The target was the DUF493 domain-containing protein from Campylobacter ureolyticus.

Target sequence: MASMCDLKKSPEISYPTLWSYRVILNGDEKIIKKALKGLDIEILPSNKTANLNSYKVSLMVNSKQERDEIFQKLSKISKFVL

Starting binder: SEIEYVEDYIAMVKRVLNFLEKAPPEEAIEILGDDVSETQNGGIELRFNLVNVEAEKKRFKKMLSELEERLSRLRSQ

All structures were computed rather than measured, as was every verdict on whether a mutation strengthened, weakened or maintained binding.

The first candidate carried L32I in the binder's second helix, where leucine lay against the target's R22 and I24. By the score it was about level with the starting design, which remained the running best. Isoleucine kept R22 but lost I24, suggesting that this position could spare the latter contact.

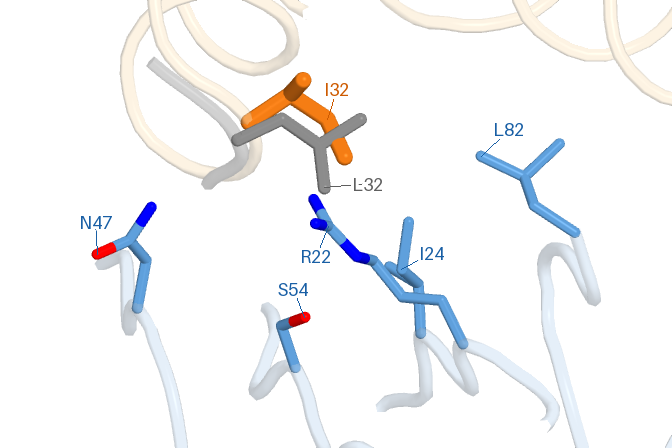
L32I near target R22, I24 and L82, with the old side chain in gray, the new one in orange and target residues in blue. Each close-up shows one of several predicted models, with close polar atoms joined by dashes; a bond that most other predictions lack is treated as absent in the text.

E27T, in the same helix, replaced a glutamate that rested on the target's L52. The score hardly moved, and the mutation was set aside. Threonine only grazed L52, while the binder's Q40 and N41 gained hydrogen bonds to target W19 and the L18 backbone, respectively, without evident benefit.

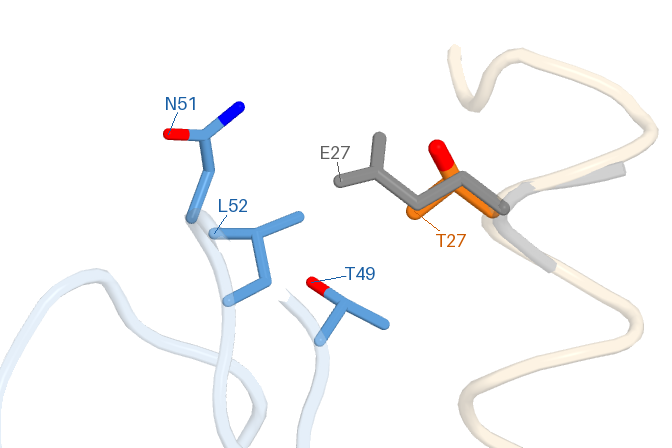
E27T beside target T49, N51 and L52.

A23M lengthened a binder loop residue whose methyl group touched the target's F80. This candidate was superior by the score and became the running best. Methionine reached both F80 and L52 of the target, and its flexible, nonpolar chain probably helped by covering more of that hydrophobic surface. Elsewhere, binder E27 left L52, and binder N41 formed hydrogen bonds to target T17 and the L18 backbone.

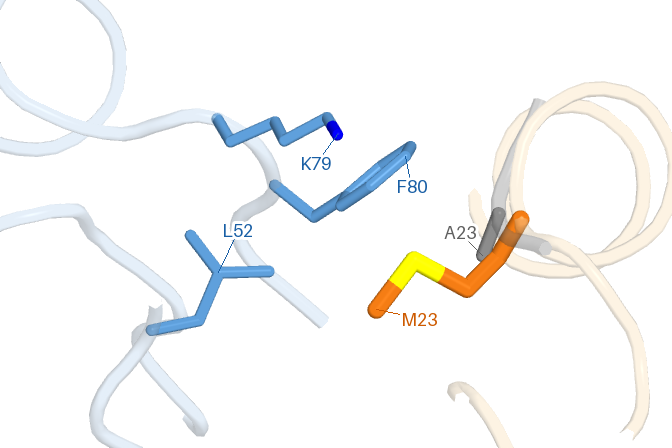
A23M with target L52, K79 and F80.

With M23 in place, L46F altered a leucine in the binder's second strand that only brushed the target's L82. The result was comparable to the running best and was not kept. Phenylalanine made fuller contact with L82, but binder N41 lost its bond to the target's L18 backbone, so a gain and a loss may have offset each other.

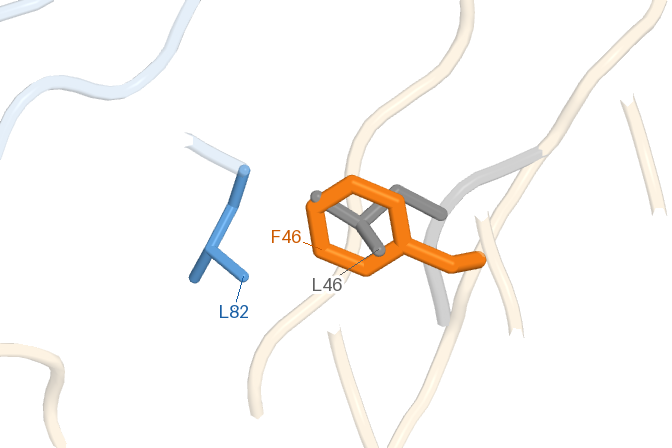
L46F next to target L82.

R70E reversed a charge in the binder's third helix, where the arginine of the running best had no consistent contact with the target. The score did not separate the two designs, so arginine stayed. Glutamate skimmed target M4, and binder Y5 picked up a contact with target L7. The position seemed too peripheral for its charge to matter.

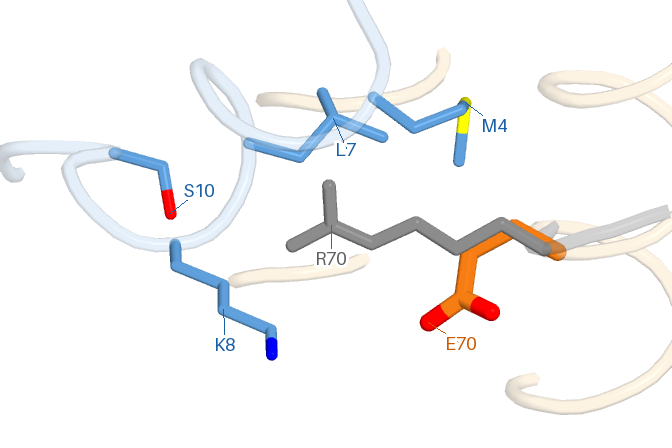
R70E near target M4, L7, K8 and S10.

Near the start of the binder's first helix, E2H replaced a glutamate in marginal contact with the target's S10. It scored much like the running best and was not adopted. Histidine leaned on S10 and hydrogen-bonded to it, but such a bond may do little more than replace one to water.

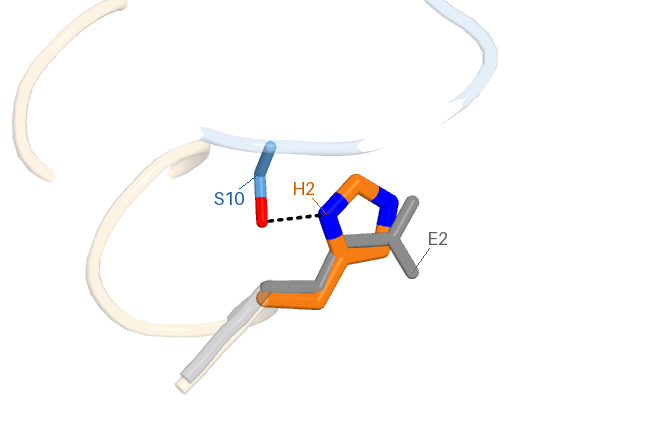
E2H beside target S10.

R70L put a nonpolar side chain in place of the binder arginine that lacked a stable partner on the target. This was roughly a tie, leaving the running best unchanged. Leucine settled against target M4, while binder N41 lost its bond to the target's L18 backbone. As with glutamate, reaching toward M4 appeared to offer little.

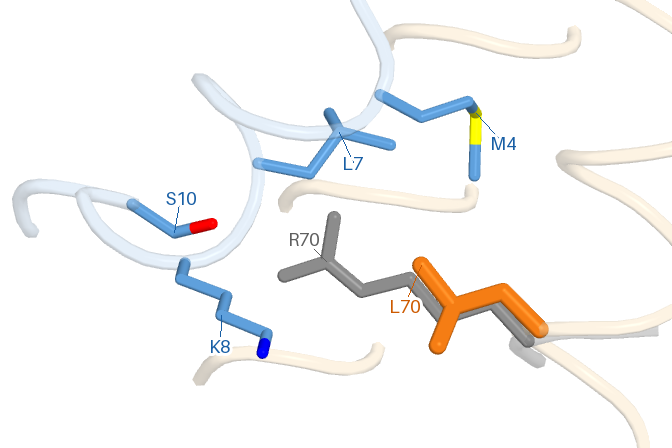
R70L with target M4, L7, K8 and S10.

D8V removed an aspartate in the binder's first helix that formed salt bridges with the target's K64 and R67. The score rated it superior, and V8 joined M23 in the running best. Valine nestled against target W19, while binder E4 took over the salt bridge to R67, hydrogen-bonded to target Y15 and touched target I13. Binder N41 lost its bond to the target's L18 backbone. The gain plausibly came from covering the tryptophan while another acidic residue still paired with the arginine.

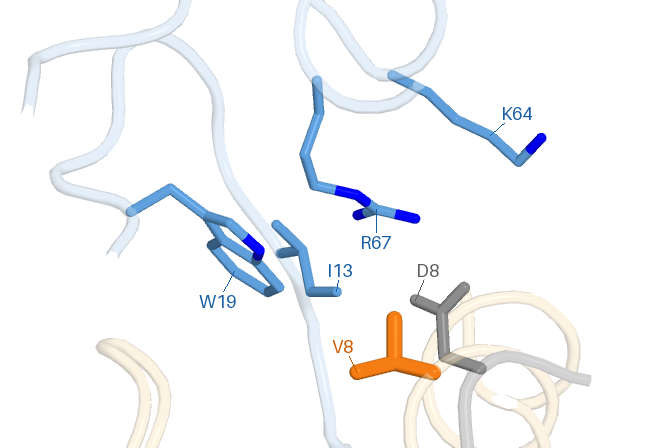
D8V among target I13, W19, K64 and R67.

I31K changed an isoleucine in the binder's second helix that contacted the target's I24, K48, T49, L52, N53 and S54, and whose backbone hydrogen-bonded to target N47. The candidate was far inferior to the running best by the score and was dropped. Lysine kept the backbone bond but lay against only T49 and L52. Binder M23 also lost L52, although binder E2 gained a hydrogen bond to target S10. A long, charged chain probably could not fill a site that suited a compact, branched hydrocarbon.

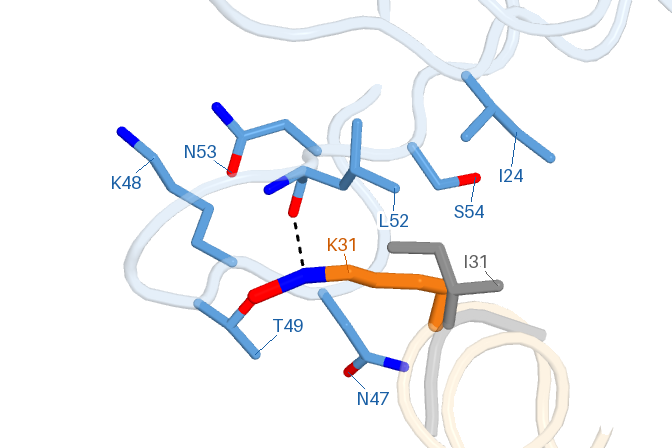
I31K amid target I24, N47, T49, L52 and S54.

In the binder's first strand, Q40H replaced a glutamine that lay along the target's W19 and S20 and hydrogen-bonded to the S20 backbone. The score was essentially unchanged, and glutamine was retained. Histidine preserved that bond and the W19 contact, adding a hydrogen bond to W19 and a backbone-to-backbone bond with S20, while binder I44 also reached W19. The contacts did not explain why these additions brought no advantage.

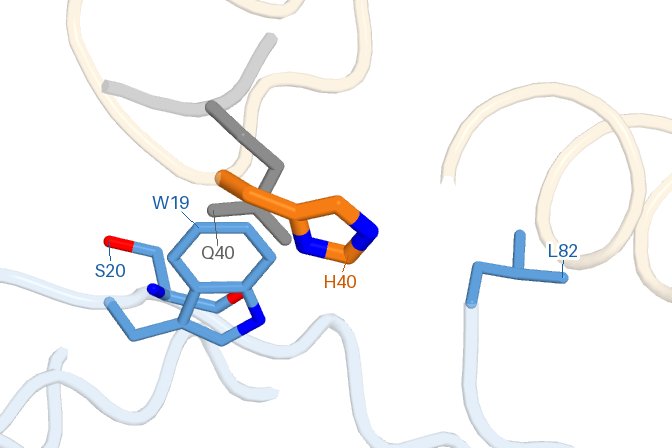
Q40H with target W19, S20 and L82.

M23Q exchanged the binder methionine spanning the target's L52 and F80 for a polar residue of similar length. By the score it proved greatly inferior, so the running best kept methionine. Glutamine found no lasting contact, and the losses spread: binder F19, K22 and L32 parted from target I24, F80 and R22, respectively. An amide is costly to bury against nonpolar groups, which may have displaced this part of the binder.

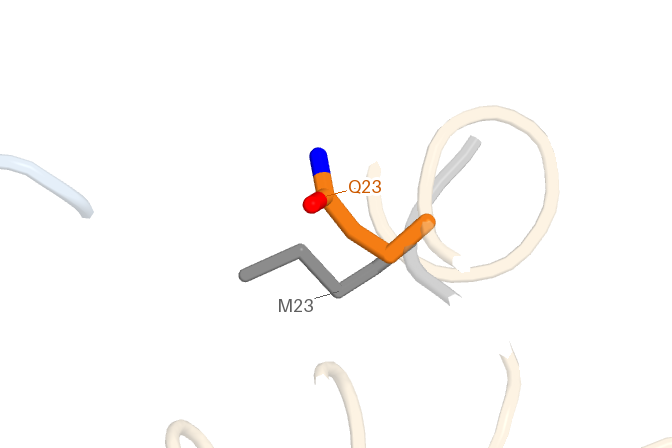
M23Q, with the old binder laid onto the new pose and no target residue close enough to be drawn.

F19L reduced a side chain in the binder's first helix that sat against the target's I24, F80 and L82. It came out on a par with the running best and was not carried forward. Leucine held F80 and L82 but not I24, while binder M23 lost target L52 and binder L32 lost target R22 and I24. A smaller hydrophobic residue apparently sufficed, though the contacts left unclear why these losses cost so little.

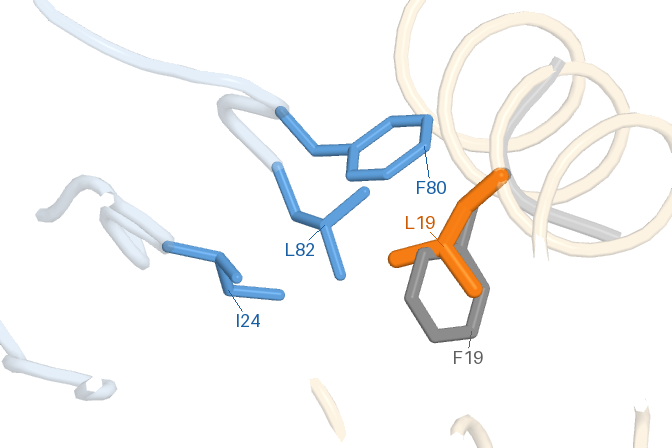
F19L facing target I24, F80 and L82.

E2W placed a large aromatic residue at a binder position that by then had no regular contact with the target. Neither superior nor inferior by the score, it left the running best as it was. Tryptophan lay on target S10 and P11. Together with E2H, this suggested that extra contact with that target loop was worth little.

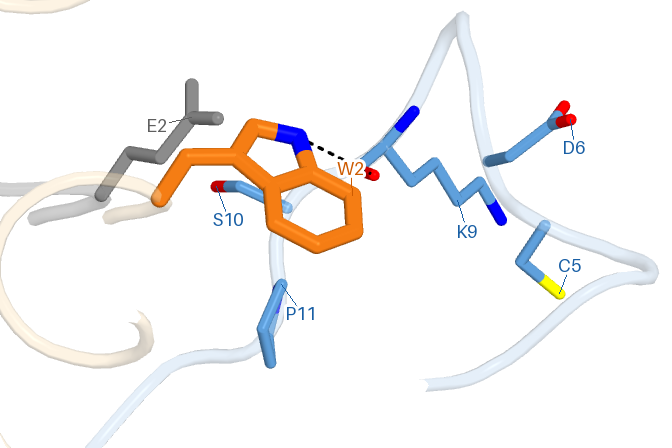
E2W near target K9, S10 and P11.

E38L, in the binder's first strand, removed a glutamate that formed a salt bridge with the target's R22. The candidate emerged superior by the score, and the running best now carried V8, M23 and L38. Leucine rested on target L82, while binder I31 lost its backbone bond to target N47. As at binder position 8, nonpolar contact seemed to outweigh an ion pair, whose attraction is partly spent on shedding water.

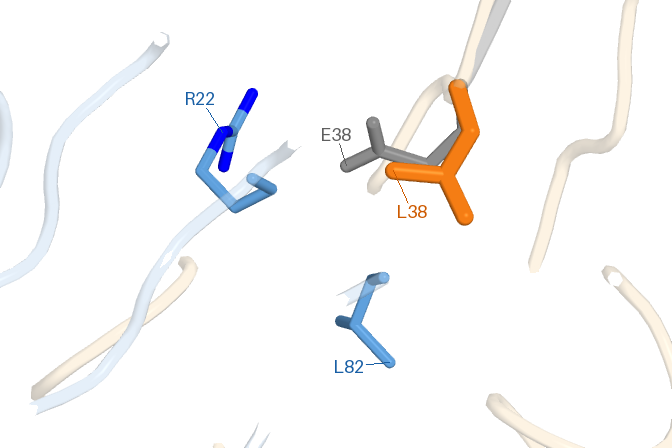
E38L with target R22 and L82.

Y5L replaced a tyrosine in the binder's first helix that leaned on the target's P11. It scored about the same as the new running best and was passed over. Leucine made only glancing contact with target L7, S10 and P11, implying that the aromatic ring had contributed little.

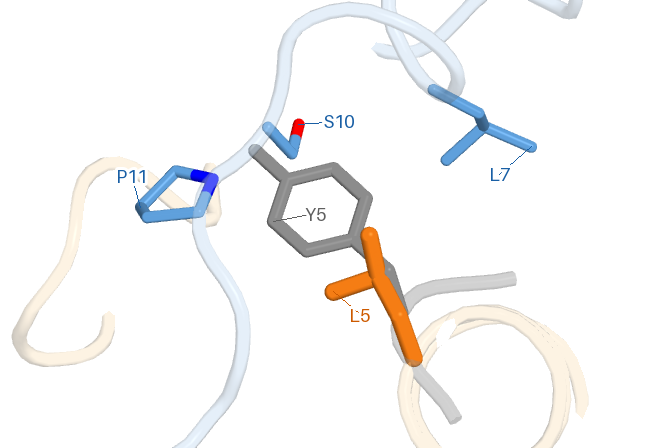
Y5L beside target L7, S10 and P11.

Y5V swapped the same tyrosine, with its contact to target P11, for a shorter, branched residue. Again the score showed no real difference, and tyrosine stayed. Valine touched target P11 and I13, and binder I44 also met I13. The position appeared to tolerate several side-chain sizes without favoring any.

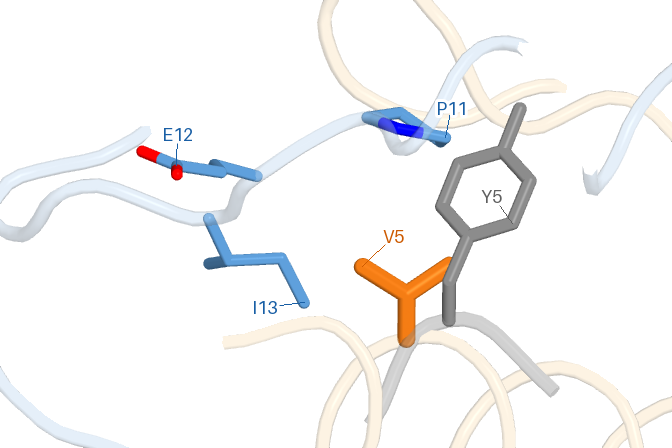
Y5V near target P11, E12 and I13.

I31R substituted arginine for the binder isoleucine still seated among the target's I24, K48, T49, L52, N53 and S54. The score placed it as far inferior, and the running best stood. Arginine hydrogen-bonded to T49 but retained only T49 and L52 from that group. New contacts from binder F19 to target L82 and binder N41 to target L18 did not compensate, nor did a backbone bond from binder E30 to target N47. As with lysine, a long, charged chain probably matched neither the shape nor the chemistry of the site.

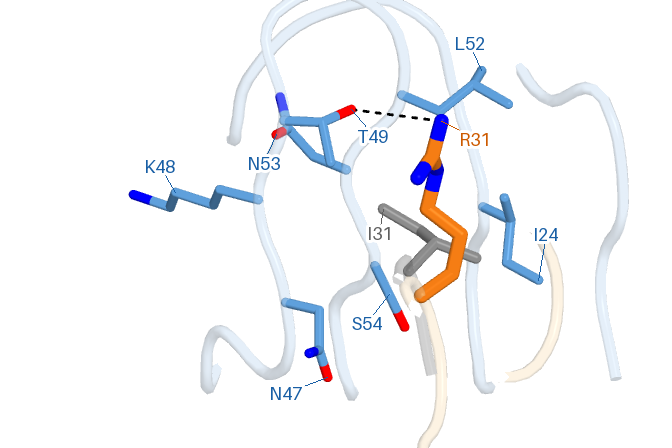
I31R amid target I24, N47, T49, L52 and S54.

The best design overall combined D8V, A23M and E38L. It was far superior to the starting binder by the score, and its interface was predicted with confidence.

Final binder: SEIEYVEVYIAMVKRVLNFLEKMPPEEAIEILGDDVSLTQNGGIELRFNLVNVEAEKKRFKKMLSELEERLSRLRSQ

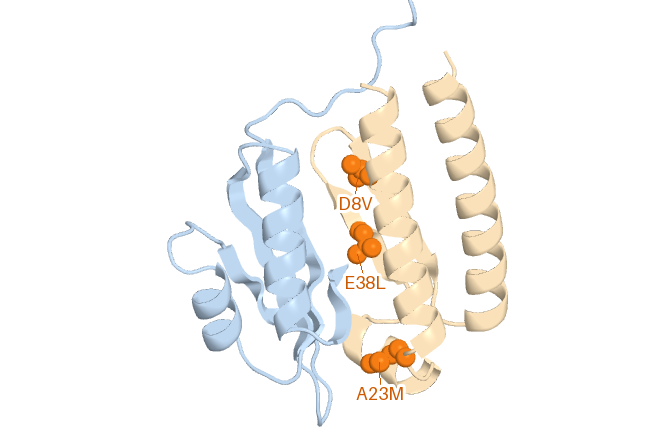
The whole final complex, with the target in pale blue, the binder in pale orange and the side chains that differ from the start as orange spheres.

The predictions favored nonpolar coverage of the target's W19, I24, L52, F80 and L82. On the binder, that meant a compact, branched isoleucine at 31, a long hydrophobic methionine at 23, valine at 8 and leucine at 38, with either phenylalanine or leucine at 19. Polar contacts accompanied these, from binder E4 to target Y15 and R67, binder Q40 to the target's S20 backbone and binder N41 to target T17, though their individual value was not isolated. The mutations tried at binder positions 2, 5, 27, 32, 40, 46 and 70 made little difference, even when they added contacts. For predicted binding, the choices to avoid were lysine or arginine at 31 and glutamine at 23, while acidic residues at 8 and 38 were less favorable than nonpolar ones despite their salt bridges.